Q: The target is Activator of Hsp90 ATPase homologue 1/2-like C-terminal domain-containing protein, from the Bacteroidota/Chlorobiota group.

Target sequence: MTSEIISATPDREIVTTRIINETRDLVYSAWSDPDHLKNWWGPKGFTNTFHEFDLRPGGKWSFIMHGPEKGNYPNECEFTKVEKPSLIAWKRFSKPLFQVAVTFDEVSENSTKVVFKMIFDTAEECEKLKPFVVDKNEENFDKLEIELSKMK

Starting minibinder sequence: MFKEVKASDVKELKEKPIEFTYKGIPAYLFEDKDDNQIIAVNGKIYQIDFNVYGFAEDIVKEILK

A: All structures and binding outcomes discussed here are computed predictions, not measurements.

Q: What does Ile18→Val + Phe50→Met do to the binder?

A: It ranks about the same, so the parent sequence stays. Val18 keeps isoleucine's contact with target Tyr73 and adds Gly71. In a binder loop, Met50 lies against the target's helical Lys128, Leu129 and Phe132, just as phenylalanine does. Both swaps preserve hydrophobic character, which may be why so little shifts.

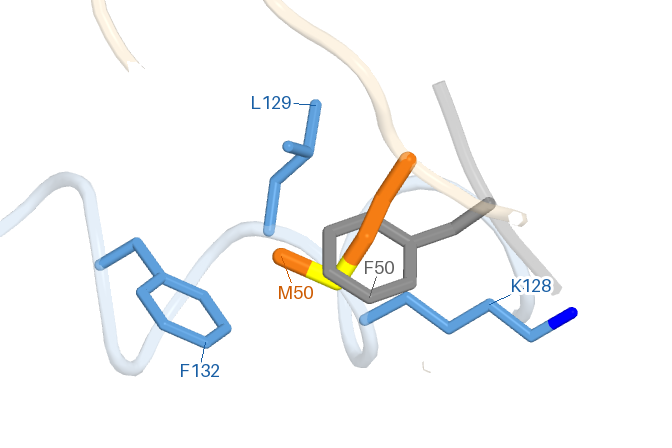
Binder Phe50→Met beside target Lys128, Leu129 and Phe132, with the old side chain gray, the new one orange and target residues blue. In every panel, a dashed line is a polar contact in that particular model; the discussion ignores those that don't recur across predictions.

Q: And Tyr53→Lys + Glu57→Ala?

A: Predicted binding is essentially unchanged, and neither change is kept. Lys53 still touches target Lys95 but leaves Tyr73 and Pro74. In the binder's helix, Ala57 gives up glutamate's hydrogen bonds to target Glu69 and Tyr73. Those contacts seem dispensable, though a new hydrogen bond from binder Thr21 to target Glu69 may compensate.

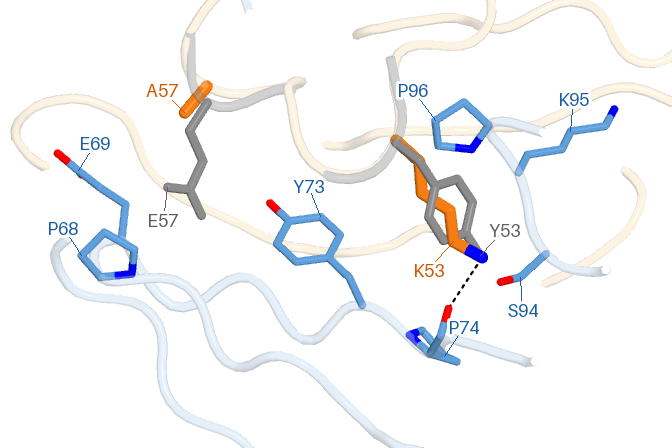
Binder Tyr53→Lys + Glu57→Ala near target Glu69, Tyr73, Pro74 and Lys95.

Q: How does Phe50→Met + Tyr53→Phe fare?

A: It ranks level with the parent sequence, which stands. Met50 touches target Lys128 and Phe132 but misses Leu129, while Phe53 retains only target Lys95. Again, losing position 53's contact with target Tyr73 and Pro74 carries no apparent cost.

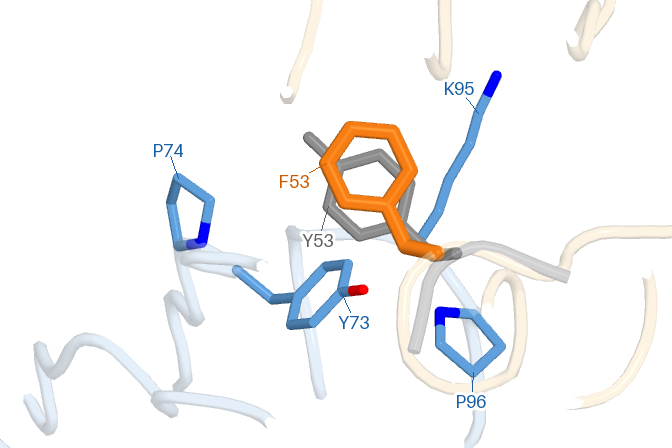
Binder Tyr53→Phe with target Tyr73, Pro74, Lys95 and Pro96.

Q: What about Tyr22→Phe + Asp49→Asn?

A: The ranking hardly moves, so both are left behind. Phe22 rests against target Glu69, which tyrosine only grazes. Neutral Asn49 loses the salt bridge to target Lys128 but keeps the backbone hydrogen bond, suggesting that the charge is not essential here.

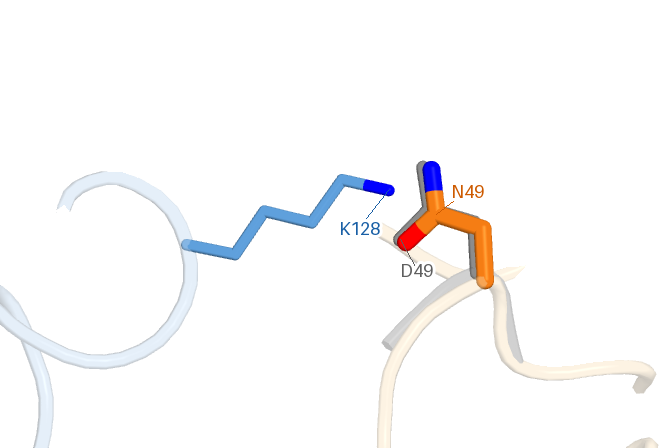
Binder Asp49→Asn beside target Lys128.

Q: What comes of Asn51→Tyr + Glu57→Ser?

A: This design ranks better and becomes the parent sequence. Tyr51 lies against the target's loop residues Lys95 and Pro96, as asparagine does, but without the hydrogen bond to Glu125. Ser57 loses glutamate's hydrogen bonds and only brushes target Glu69. An aromatic ring may cover proline and lysine's carbon chain more fully, and serine removes an acid from beside another acid. Either could contribute.

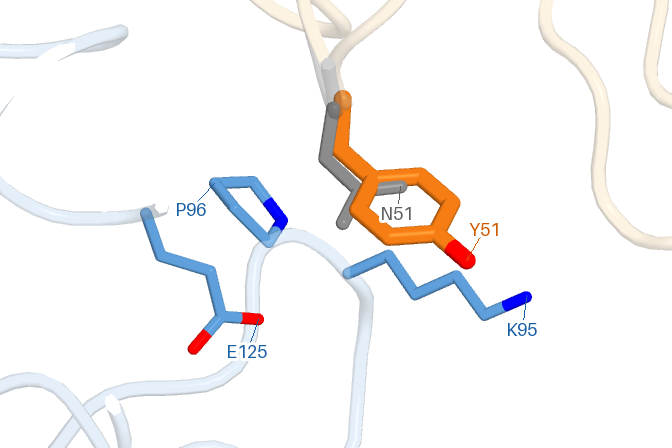
Binder Asn51→Tyr with target Lys95, Pro96 and Glu125.

Q: How does the binder take Tyr22→Leu + Phe50→Tyr?

A: It is predicted to bind worse, and the pair is dropped. No reliable pose emerges, so the new contacts are unknown. A hydroxyl at position 50 might fit poorly against target Leu129 and Phe132. Binder Tyr22 has little target contact, but replacing it could disturb its own strand.

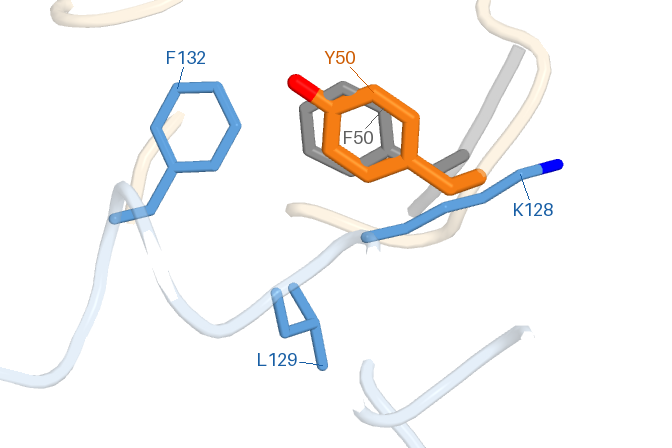
Binder Phe50→Tyr with target Lys128, Leu129 and Phe132.

Q: What happens with Thr21→Trp + Ala56→Leu?

A: Predicted binding is far weaker, with no dependable placement, so the parent sequence stays. There, the binder's strand residue Thr21 hydrogen-bonds to the backbone and side chain of target Glu69, and Ala56 just reaches target Tyr73. Both replacements are much larger, so crowding is plausible at either site.

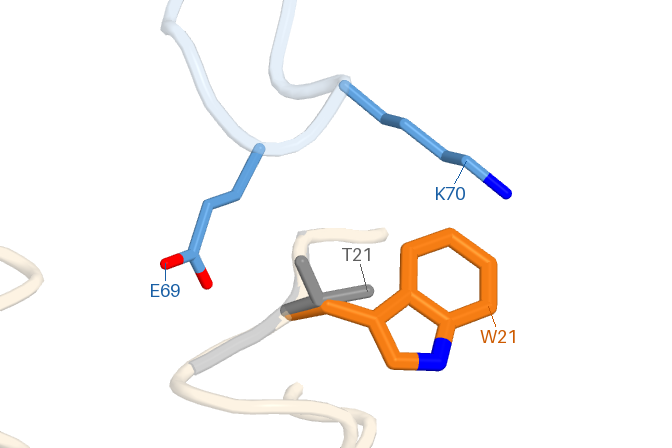
Binder Thr21→Trp beside target Glu69 and Lys70.

Q: Where does Gly54→Ile + Phe55→Tyr land?

A: It ranks far higher, and both changes are carried forward. Glycine, having no side chain, only skims target Phe46 and Tyr73. Ile54 nestles against both, plus Pro43 and Met65. Tyr55 keeps phenylalanine's contacts with target Leu129, Phe132, Val133 and Lys136. Meanwhile, binder Tyr53 moves from target Tyr73 and Pro74 to Arg92, Pro96 and Phe98. Filling a vacant hydrophobic patch is the likeliest explanation, though neither change appears alone.

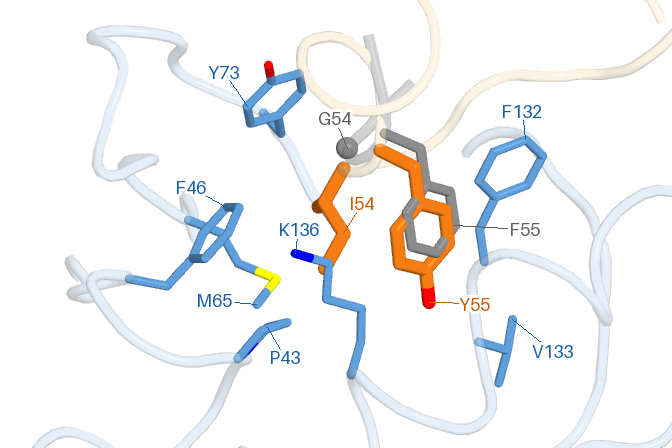
Binder Gly54→Ile + Phe55→Tyr among target Pro43, Phe46, Met65, Tyr73, Phe132, Val133 and Lys136.

Q: And Ile54→Glu + Tyr55→Glu?

A: This pair is expected to reduce affinity sharply and is discarded. The binder has no trustworthy pose. Both original side chains cover largely nonpolar target surface, where carboxylates would probably shed water without finding enough polar partners in return.

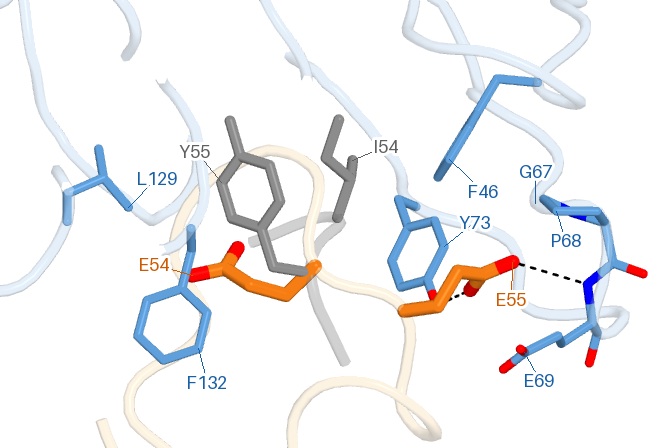
Binder Ile54→Glu + Tyr55→Glu with target Phe46, Glu69, Tyr73, Leu129 and Phe132.

Q: What is the result of Phe20→Asp + Tyr51→Arg?

A: The design ranks far lower, its placement is uncertain, and the parent sequence holds. Arg51 would put a positive charge by target Lys95, where tyrosine packs and hydrogen-bonds. Binder Phe20 makes only glancing contact with the target, but an aspartate there could destabilize the binder's own sheet.

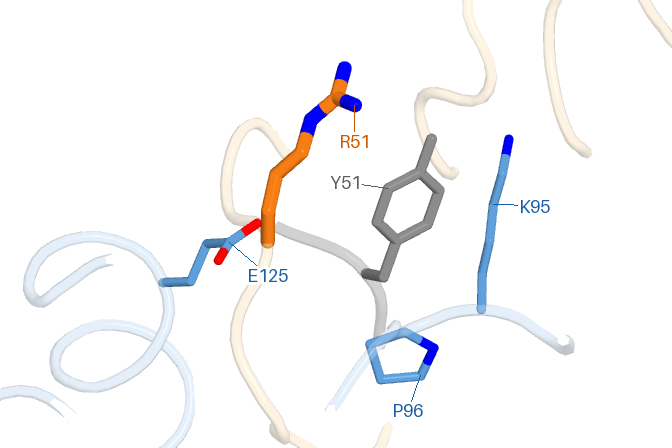
Binder Tyr51→Arg, overlaid on the earlier pose, with target Lys95, Pro96 and Glu125.

Q: What does Lys6→Ser + Lys16→Pro bring?

A: Predicted binding is stronger, making this the new parent sequence. Neither loop position touches the target consistently, before or after, so direct contacts don't explain it. Binder Lys14 no longer sits close to target Lys95, which may ease repulsion, and proline might stiffen its loop.

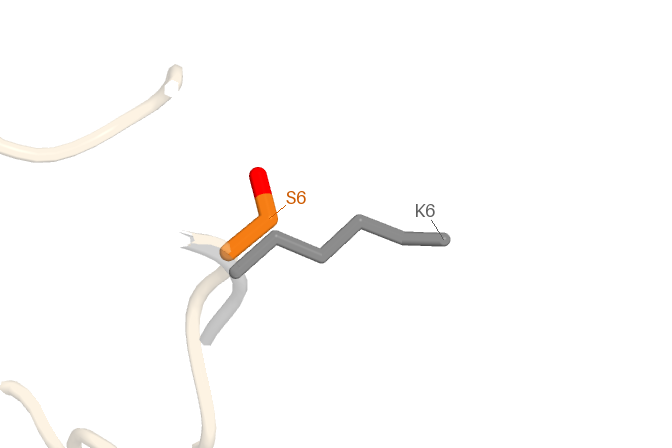
Binder Lys6→Ser, with no target residue near enough to draw.

Q: How about Phe20→Tyr + Phe50→Gln?

A: It ranks far worse and is set aside. The binder takes a different pose, with Tyr20 off the target and Gln50 against target Pro96 instead of Lys128, Leu129 and Phe132. A polar amide may be unable to anchor that helical patch, although the change at position 20 could also matter.

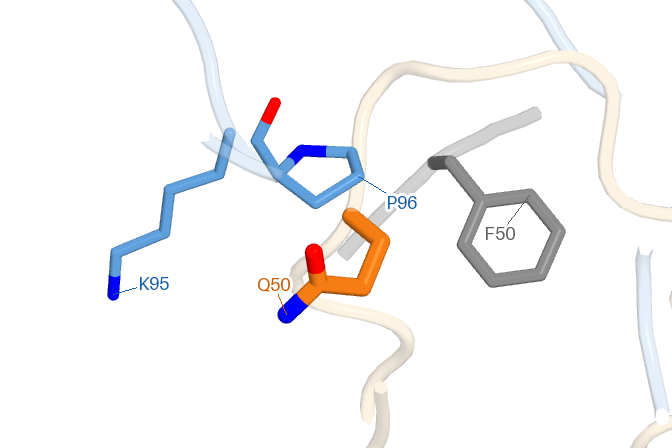
Binder Phe50→Gln near target Lys95 and Pro96, with the old binder overlaid on the new pose.

Q: What follows from Tyr51→Asn + Ala56→Lys?

A: The binder is predicted to bind far worse, so neither is adopted. It docks differently: Asn51 leaves target Pro96 for Tyr73 and Pro74, with backbone hydrogen bonds to Asn75 and Lys95. Lys56 trades alanine's packing on target Tyr73 for hydrogen bonds to Glu69 and Lys70. The new polar contacts apparently cannot make up for the original fit.

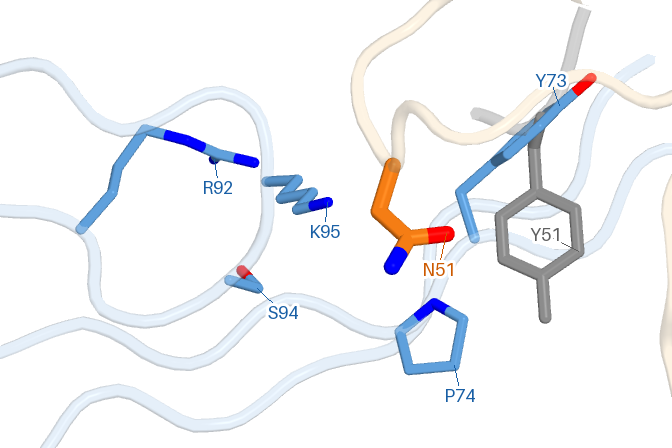
Binder Tyr51→Asn near target Tyr73, Pro74, Arg92 and Lys95, with the old binder overlaid on the new pose.

Q: And Tyr51→Asn + Tyr55→Ser?

A: Predicted binding is much weaker, and the parent sequence remains. In an altered pose, Asn51 touches target Tyr73, while Ser55 abandons the target helix for Phe46 and Pro68. Serine is probably too small to cover Leu129, Phe132 and Val133 there. Asn51 also appears in the previous step, but the starting design accommodates it, so its share is unclear.

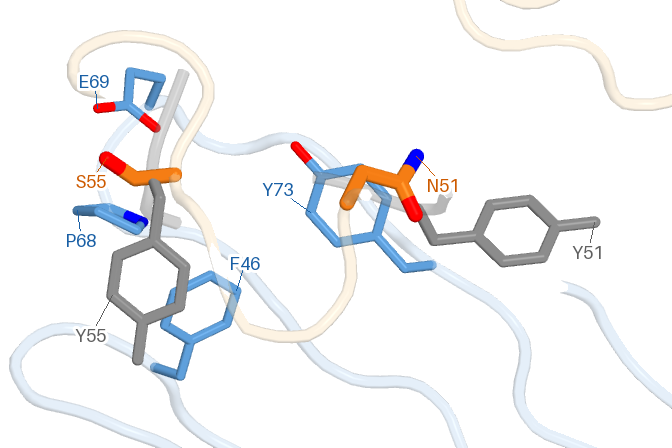
Binder Tyr51→Asn + Tyr55→Ser near target Phe46, Pro68, Glu69 and Tyr73, with the old binder overlaid on the new pose.

Q: What does Val52→Trp + Asp58→Ile do?

A: It ranks much lower and is not kept. Valine lightly touches target Leu129, whereas Trp52 reaches Pro96 and Phe98, which binder Tyr53 occupies in the parent sequence. Ile58 loses aspartate's salt bridge to target Lys136 and most of its contact with Phe132. The salt bridge from binder Asp49 to target Lys128 also goes. The bulky indole may displace its neighbors, and the lost charge pairing may add to the cost.

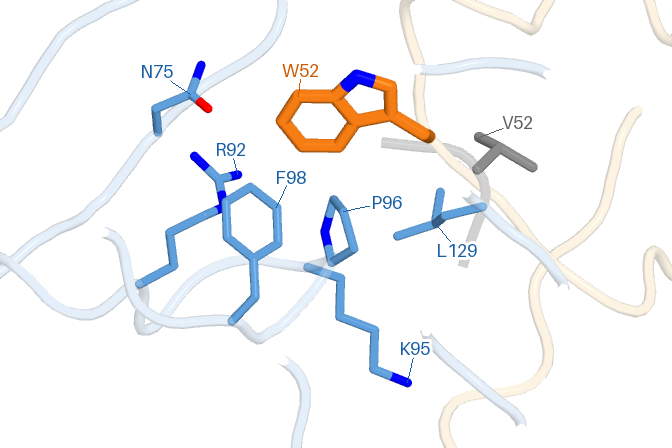
Binder Val52→Trp with target Arg92, Lys95, Pro96, Phe98 and Leu129.

Q: How does Thr21→Gln + Lys23→Met compare?

A: Expected affinity is about the same, leaving the parent sequence in place. Gln21 loses threonine's other hydrogen bonds but keeps the backbone pairing with target Glu69 and the contact with Lys70. Met23 adds a backbone hydrogen bond to that glutamate, which lysine hardly reaches. This edge seems to rely mainly on the backbone.

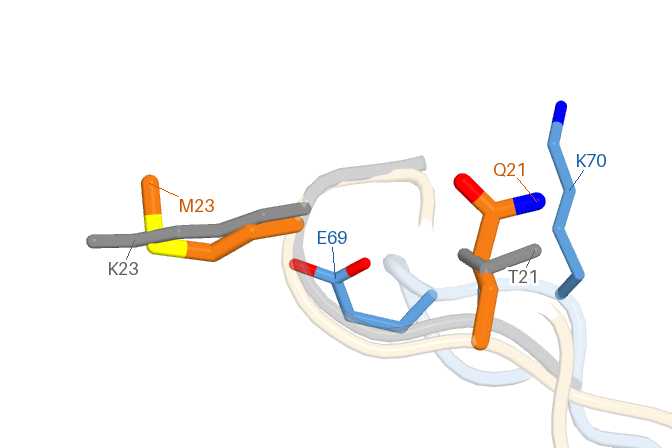
Binder Thr21→Gln + Lys23→Met beside target Glu69 and Lys70.

Q: What about Phe50→Met + Ile54→Leu?

A: This combination is expected to reduce affinity greatly and is passed over. Met50 retains only target Lys128. Leu54 keeps target Phe46 and Met65 but loses Pro43 and Tyr73, and binder Tyr53 slips off target Phe98. Since Met50 is tolerated in earlier steps, leucine's different branching is a reasonable suspect, though methionine may also fit this parent sequence less well.

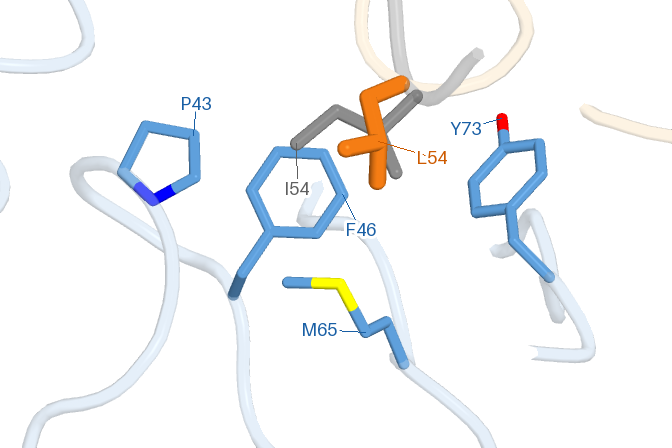
Binder Ile54→Leu with target Pro43, Phe46, Met65 and Tyr73.

Q: What is the effect of Glu19→Asp + Phe20→Ser?

A: It ranks worse, so the parent sequence carries on. Asp19 goes from a faint touch to packing against target Lys70 and pairing backbones with Gly71, while Ser20 loses phenylalanine's light contacts. The contacts alone don't explain the decline. Phe20 may support the binder's fold or position its strand.

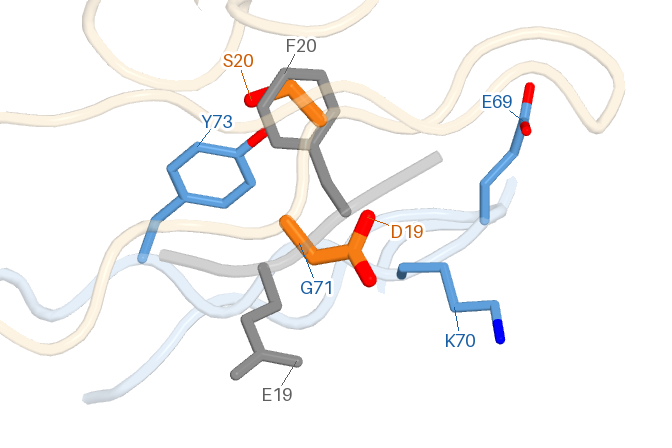
Binder Glu19→Asp + Phe20→Ser with target Glu69, Lys70, Gly71 and Tyr73.

Q: And Glu19→Ile + Lys23→Glu?

A: The ranking is practically unchanged, and neither is retained. Position 19 only skirts target Lys70 and Gly71, and position 23 target Glu69, before and after. Both seem peripheral enough to tolerate a change in charge.

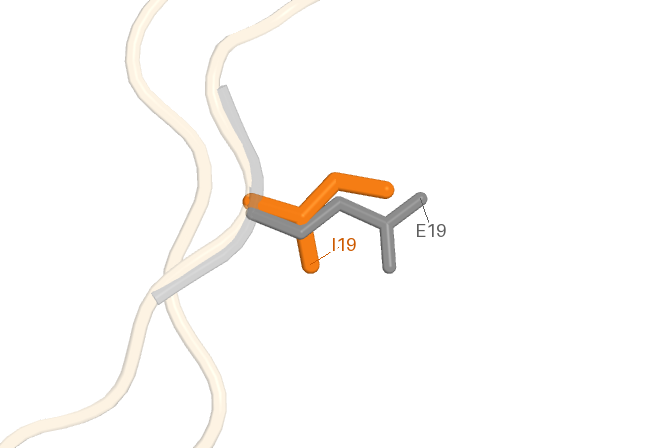
Binder Glu19→Ile, with no target residue close enough to show.

Q: Which design ranks best overall?

A: The one carrying Lys6→Ser + Lys16→Pro + Asn51→Tyr + Gly54→Ile + Phe55→Tyr + Glu57→Ser. It ranks far better than the start, with a confidently predicted interface.

Final sequence: MFKEVSASDVKELKEPPIEFTYKGIPAYLFEDKDDNQIIAVNGKIYQIDFYVYIYASDIVKEILK

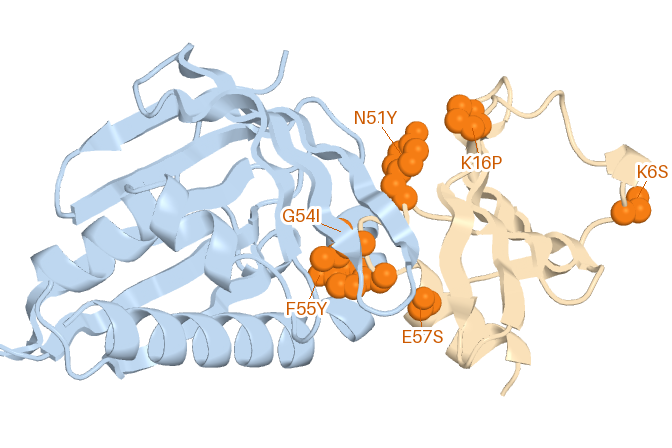
The final complex, with the target pale blue, the binder pale orange and side chains that differ from the start as orange spheres.

Q: What does this target want from a binder?

A: The predictions favor a hydrophobic, largely aromatic binder loop. Phe50 and Tyr55 cover the target helix around Leu129 and Phe132. Tyr51 lies against target Lys95 and Pro96, and Tyr53 against Arg92, Pro96 and Phe98. Ile54 fills the patch formed by target Pro43, Phe46, Met65 and Tyr73, and the pair with leucine there does poorly.

Around this core, the favored binder has small side chains at 52, 56 and 57, keeps Phe20, and pairs the backbone at 21 with target Glu69. Its acids meet target lysines: Asp58 with Lys136, Glu31 and Asp35 with Lys95, and the more dispensable Asp49 with Lys128.

The predictions argue against polar side chains at binder position 50, acids at 54 and 55, a small polar residue at 55, much greater bulk at 21, 52 or 56, and positive charge near target Lys95. Because every step pairs changes, these preferences for individual positions remain inferences.